Q: The target is a DUF1433 domain-containing protein from the Bacillus cereus group.

Target sequence: MTIIIIFFIGWCKNENNKEEEIINKAKEETIQYFKKTEGIDVTITDHEFGPKDFQTISISGYVTNDKTKEFTASVQYANNYHIGSISTTKNLELKN

Starting nanobody, numbered sequentially rather than by an antibody scheme: EVQLVESGGGLVQAGGSLRLSCVASGINIKNGYNAWYRQPPGNERDWVATIIEGSTKYADSVKGRFTVSRDNAKNTLYLQMNSLEPEDTATYYCWDYNFDIWGQGTLVTVSS

Predicted starting complex, target first:
Amino acid sequence: MTIIIIFFIGWCKNENNKEEEIINKAKEETIQYFKKTEGIDVTITDHEFGPKDFQTISISGYVTNDKTKEFTASVQYANNYHIGSISTTKNLELKN
Amino acid sequence: EVQLVESGGGLVQAGGSLRLSCVASGINIKNGYNAWYRQPPGNERDWVATIIEGSTKYADSVKGRFTVSRDNAKNTLYLQMNSLEPEDTATYYCWDYNFDIWGQGTLVTVSS
């Protein structure tokens, strides 16, 4: 049983690494998007995977130094981490 | 504070047209992932149409008859419904995927 236990632990560790990689990459892409496209520094507060069929992860945060300006971006991690959509609070206007 | 409010529903004869509106308050939807769903009486909520950055998609049952659009100046999502059929009778809901917010719905009844 020892071999089976070691194999199962390796499998679980590999799956956690994949999710962690997606999360970190999505956060990084979101920060870069706001900096490059909007000229805004943001602080990330949360993430949530979407339905499996969507292959998206939602990245939430706020404008650095103004927590009242919030956003949630949907990142397509199976499509080169393209930012597919963003909703913002009314006081955060995006240029496009 | 943050809400989506549908309007424009009502009673219409088959073959007629209606335009539904969904006004967003407290959030900007211009770059969002927005959709219309409908719930026929006694049934599950069904997807109708989606708009993301000006790209649109439709359920097969409404293609060619319904058009989703967005007016950024009014922060409003629209559903233009033409050639209405009795099977289109439902409560229509708008949805913002990014914040996971639903409207209260607007009832559309299509009479034969």

A: Every structure and outcome here is computed, not measured.

Q: Does the binder's N98K variant, in CDR3, lose or gain affinity relative to the starting design?

A: It is predicted to lose a great deal. N98 fits against target strand residues T72, S85, I86 and S87, hydrogen bonding to all but I86. With lysine, the binder has no reliable placement, which suggests that a long, charged side chain does not fit this snug site. The start remains the incumbent, the best design so far, on which each new variant is built.

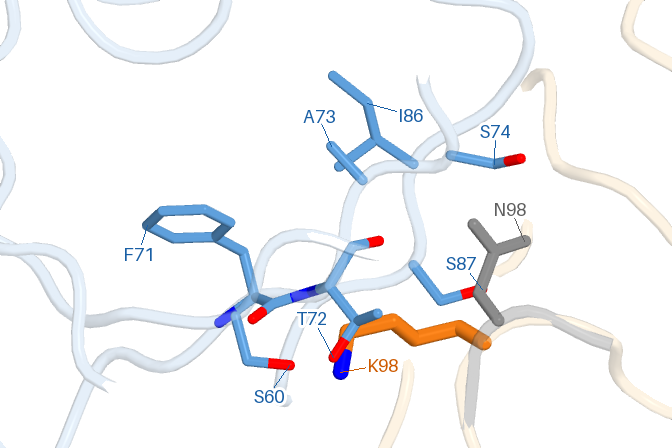
N98K laid onto the earlier pose near target T72, I86 and S87, with the old side chain gray, the new one orange and target residues blue. In every panel, a dashed line is a polar contact in that particular model; the discussion ignores those that don't recur across predictions.

Q: Does I27F/N28D/E53Y weaken or strengthen the association?

A: It weakens it sharply in the prediction, leaving no dependable pose. In the incumbent's CDR1, I27 only grazes the target, while N28 hydrogen bonds to target T88 and the backbone of T89 and L92. E53, in CDR2, rests on target G84. Aspartate lacks asparagine's hydrogen-bond donor, a plausible cost, but no mutation can be blamed individually.

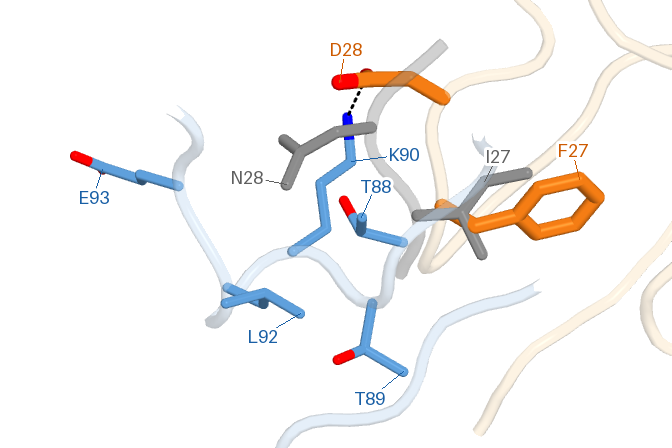
N28D and I27F beside target T88, T89, K90 and L92.

Q: I'm worried F99S might wreck binding. Should I be?

A: Yes, binding is predicted to worsen greatly. The CDR3 ring of F99 lies across target F71, T72, S87 and T88, bridging two strands. Serine probably covers too little of that surface, and the variant finds no convincing pose.

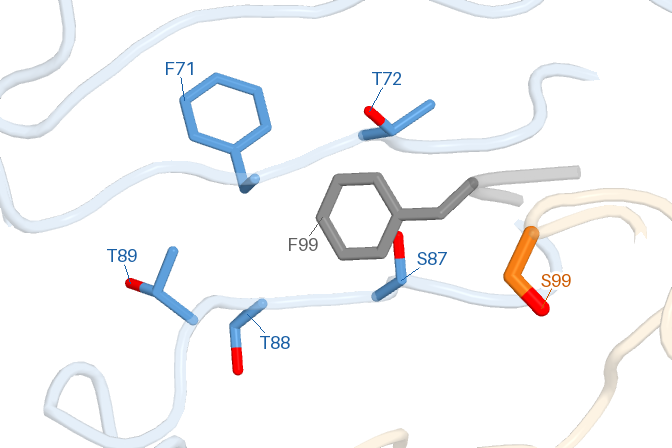
F99S beside target F71, T72, S87 and T88.

Q: If I29V/Y97F/F99Q were made, would binding suffer?

A: Yes, predicted binding suffers badly, and the pose becomes uncertain. I29, in CDR1, has no consistent target contact. Y97, in CDR3, leans on target F54 and hydrogen bonds to T56. The variant removes both its hydroxyl and the F99 ring, and either loss could matter.

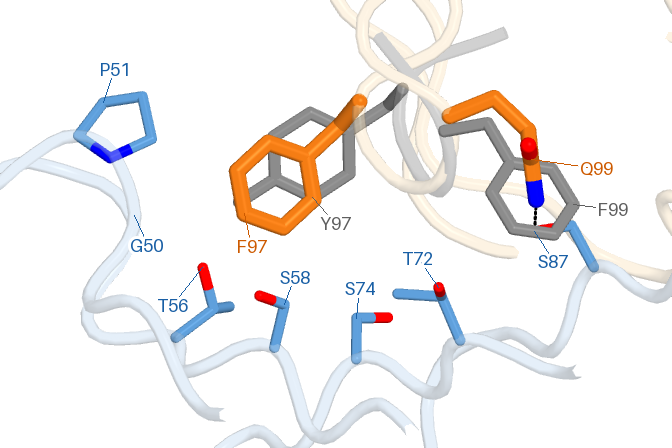
Y97F and F99Q near target T56, S58, T72 and S87.

Q: So if I introduce Y33W, does binding go down?

A: No, predicted binding goes up substantially, and this becomes the incumbent. Both rings at this CDR1 position sit against target F54, while binder K30 loses its packing on target L94. The larger tryptophan may cover F54 better in this setting, but the contacts do not clearly explain the gain.

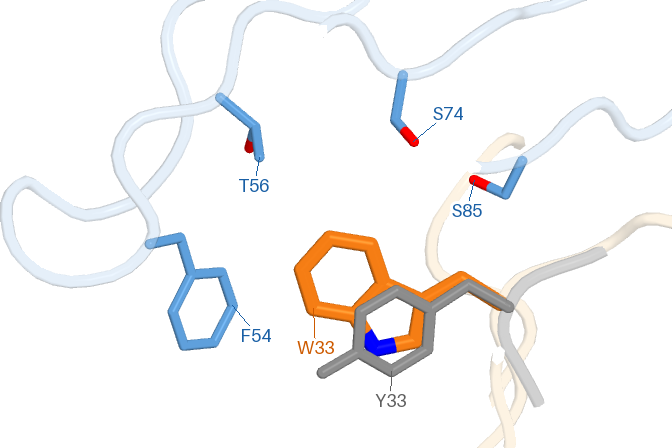
Y33W near target F54, T56, S74 and S85.

Q: Does E53N lose or gain affinity relative to that incumbent?

A: It loses heavily in the prediction. In the incumbent, E53 hydrogen bonds to target H82 and lies against H82 and G84. The shorter, neutral asparagine merely brushes G84, apparently unable to reach the histidine. Other contacts go too, including a salt bridge from binder K30 to target E93.

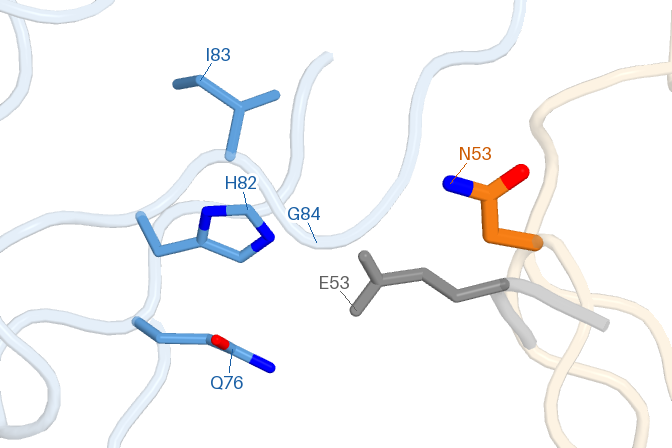
E53N beside target H82, I83 and G84.

Q: Does Y97A weaken or strengthen the association?

A: It greatly weakens the modelled association, with no trustworthy pose remaining. Alanine can replace neither the ring against target F54 nor the hydrogen bond to T56. This single mutation shows that the tyrosine matters, without separating ring from hydroxyl.

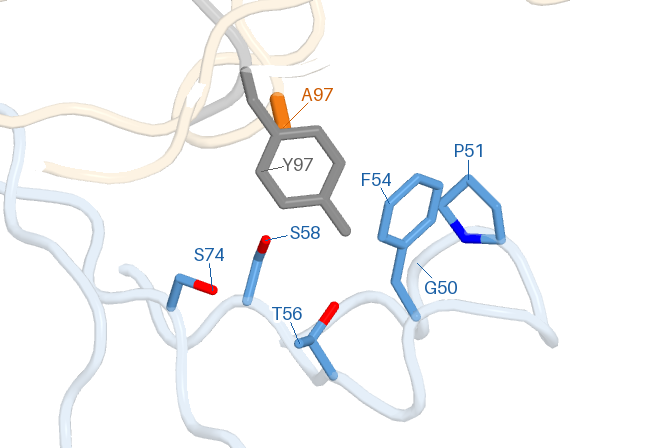
Y97A near target P51, F54, T56 and S58.

Q: Should I worry that F99P might wreck binding?

A: Yes, it is predicted to be far worse, and the binder cannot be placed with confidence. Proline's compact ring probably cannot span target F71, T72, S87 and T88 as phenylalanine does, and it also restricts the CDR3 backbone.

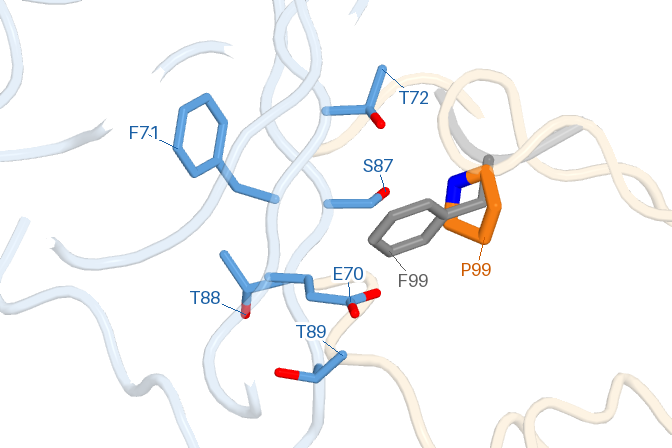
F99P laid onto the earlier pose near target F71, T72, S87 and T88.

Q: Would binding suffer with N31T?

A: Yes, considerably, according to the prediction. This CDR1 position keeps its backbone pairing with target I86, but trades packing on I86 for another hydrogen bond to its backbone. Binder K30 also regains its packing on target L94. The lost fit against I86 may outweigh these additions, though so modest a change hardly explains the size of the drop.

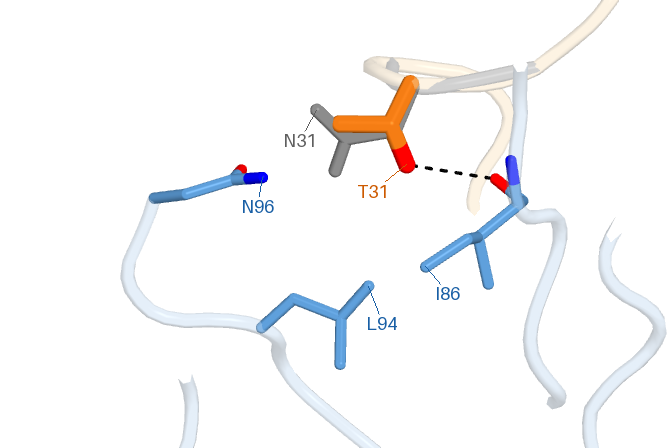
N31T beside target I86, L94 and N96.

Q: And if I introduce N31D, does binding go down?

A: Yes, predicted binding drops steeply, and no clear pose emerges. Aspartate is nearly the same shape as asparagine, so the likely trouble is a negative charge, or a missing amide donor, beside the target's hydrophobic I86.

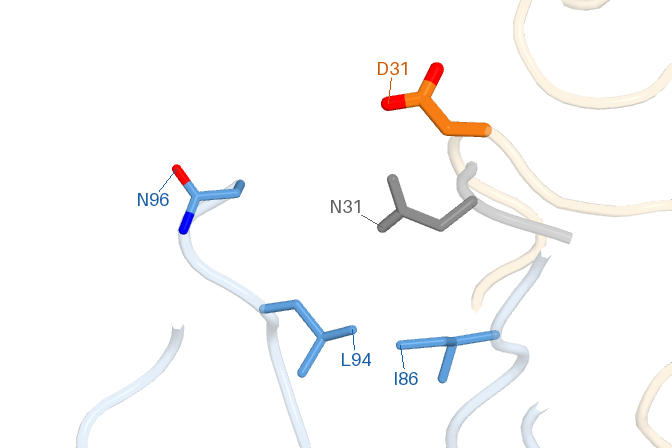
N31D laid onto the earlier pose near target I86, L94 and N96.

Q: Does F99R lose or gain affinity against the incumbent?

A: It loses much of its predicted affinity. Arginine hydrogen bonds to target T72 but gives up the ring's packing across both strands. Binder K30, G32 and D96 also lose their polar links to target E93, I86 and S87, respectively. Together with serine and proline, this suggests that the site prefers a broad, nonpolar face.

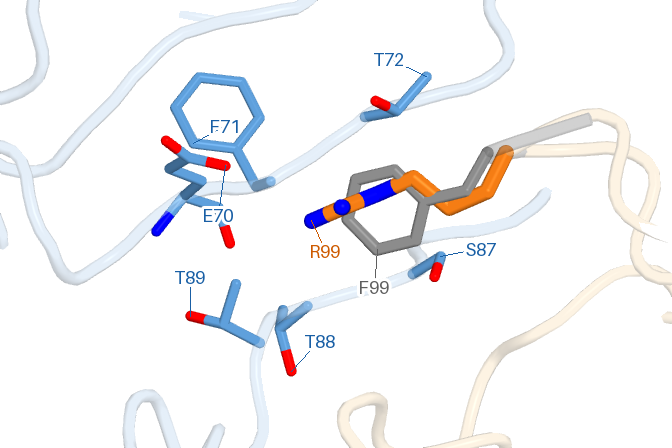
F99R near target E70, F71, T72 and S87.

Q: Does N98P weaken or strengthen the association?

A: It strengthens the predicted association, making Y33W/N98P the incumbent. Proline gives up asparagine's hydrogen bonds, but keeps the packing on target T72, S85, I86 and S87 and extends it to A73 and S74. The backbone of binder F99 gains a hydrogen bond to target S87, and binder N28 engages target K90, although binder I52 leaves target S85. Compact fit seems more important here than polarity, and proline may also steady the loop.

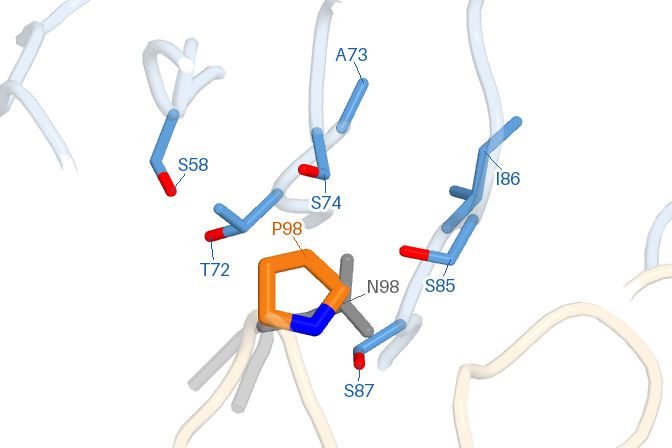
N98P among target T72, A73, S74, S85, I86 and S87.

Q: I'm worried about binding with G32P/E53W/Y97F. Should I be?

A: Yes, it is predicted to worsen severely, without a credible pose. G32, in CDR1, pairs its backbone with target I86, which proline could disrupt. E53W replaces the carboxylate that meets target H82, and Y97F removes the hydroxyl available to target T56. Their separate effects are unknown.

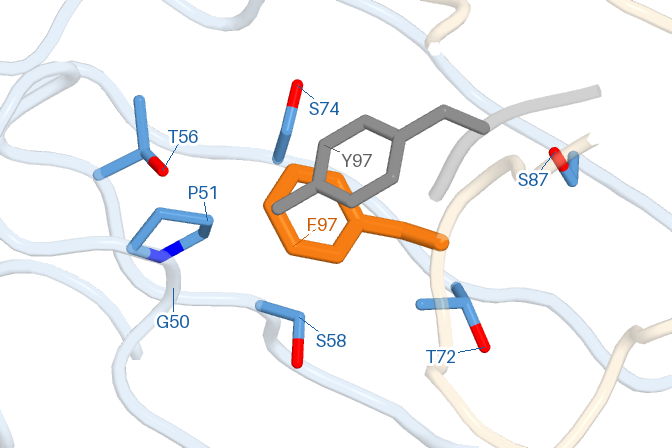
Y97F near target P51, T56, S58 and S74.

Q: If N31L/Y97I/P98H were made, would binding suffer?

A: Yes, modelled binding suffers greatly, and the placement is unreliable. N31 lies against target I86 and now hydrogen bonds to the backbone of target N96, which a leucine side chain cannot do. Isoleucine removes the aromatic ring from target F54 and S74, and histidine may crowd the space that proline fills. Any of these could contribute.

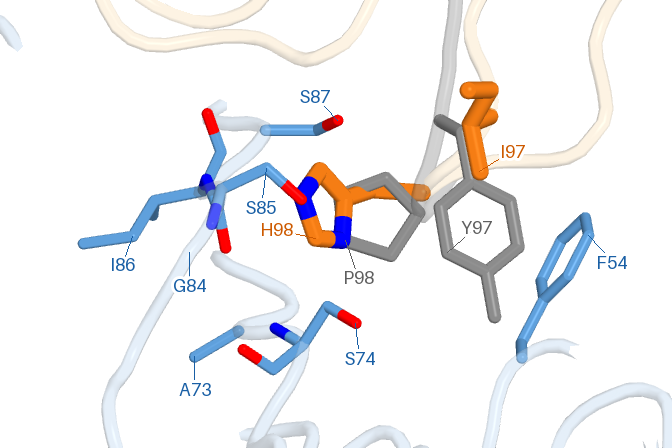
P98H and Y97I laid onto the earlier pose near target F54, S74, S85 and S87.

Q: So if I introduce N28S/D96E/Y97D, does binding go down?

A: Yes, it falls a long way in the prediction, with no settled pose. Serine may be too short for N28's hydrogen bonds to target T88, T89, K90 and L92. D96E lengthens the CDR3 side chain that bonds to target S87, and Y97D puts a charge where a ring meets target F54. The damage cannot be assigned to just one.

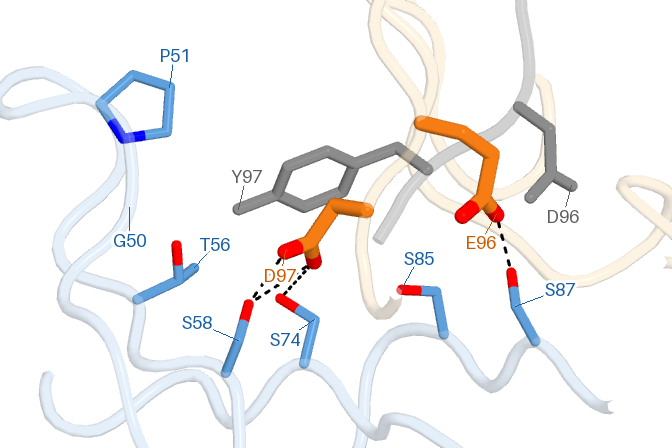
Y97D and D96E near target T56, S58, S74 and S87.

Q: Does I27L/W33Y/K57Y lose or gain affinity relative to the incumbent?

A: It gains predicted affinity and becomes the incumbent. Position 27 still only skims target T88, T89 and K90, the restored Y33 still meets target F54, and position 57, in CDR2, has no lasting target contact either way. The new contacts come from binder Y97, which now rests on target P51 and hydrogen bonds to S58. The benefit may therefore be indirect. No single mutation earns the credit, and this does not show that tyrosine beats tryptophan at 33.

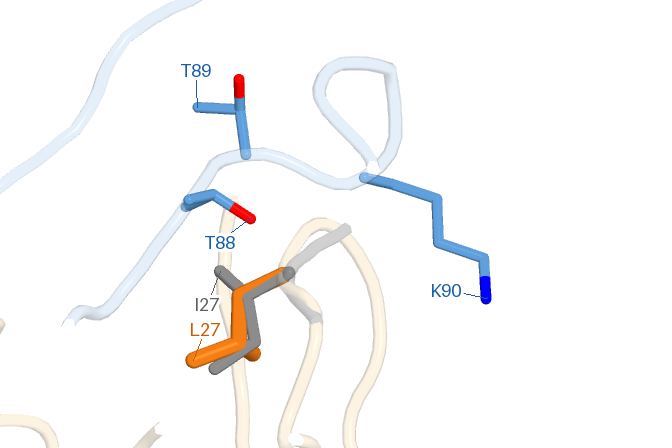
I27L beside target T88, T89 and K90.

Q: Does Y97R weaken or strengthen the association?

A: It is predicted to weaken it drastically, leaving the pose unresolved. Y97 fits against target P51, F54 and S74 while hydrogen bonding to T56 and S58. Flexible, charged arginine presumably cannot reproduce that combination of a flat ring and a well-placed hydroxyl.

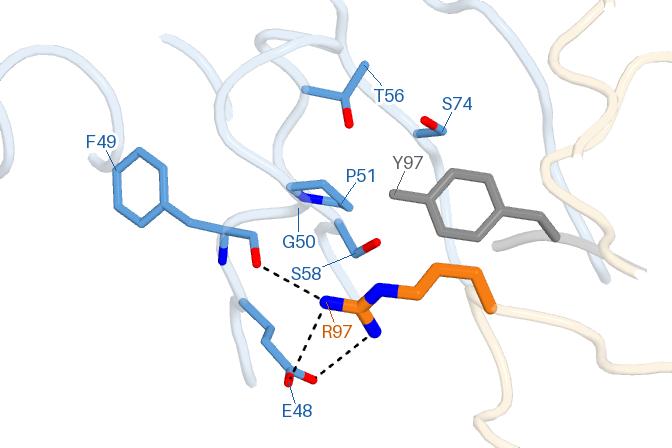
Y97R near target P51, T56, S58 and S74.

Q: Which design is best overall?

A: The one carrying I27L/K57Y/N98P, with position 33 back at its original tyrosine. It is predicted to bind far better than the start, with a confidently modelled interface.

Final sequence: EVQLVESGGGLVQAGGSLRLSCVASGLNIKNGYNAWYRQPPGNERDWVATIIEGSTYYADSVKGRFTVSRDNAKNTLYLQMNSLEPEDTATYYCWDYPFDIWGQGTLVTVSS

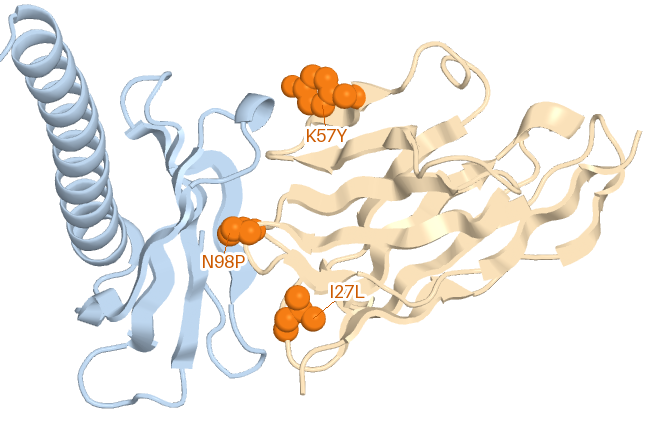
The whole final complex, with the target pale blue, the binder pale orange and the side chains of I27L/K57Y/N98P as orange spheres.

Q: What does this target want from a binder?

A: The predictions favor backbone pairing through CDR1 and close packing through CDR3. Binder G26, N28, N31 and G32 pair with the target backbone at K90, T88 and I86, and asparagine is preferred at 31 over threonine or aspartate. Keeping N28, G32 and D96 looks prudent from their hydrogen bonds, although they are changed only alongside other mutations. An aromatic residue at 33 suits target F54, and glutamate at 53 reaches target H82.

In CDR3, the predictions favor tyrosine at 97 for target P51, F54, T56 and S58, compact proline at 98 against the strands, and phenylalanine at 99 across target F71, T72, S87 and T88. They disfavor shrinking either CDR3 aromatic, shortening E53 to asparagine, or placing a long, positively charged side chain at 97, 98 or 99.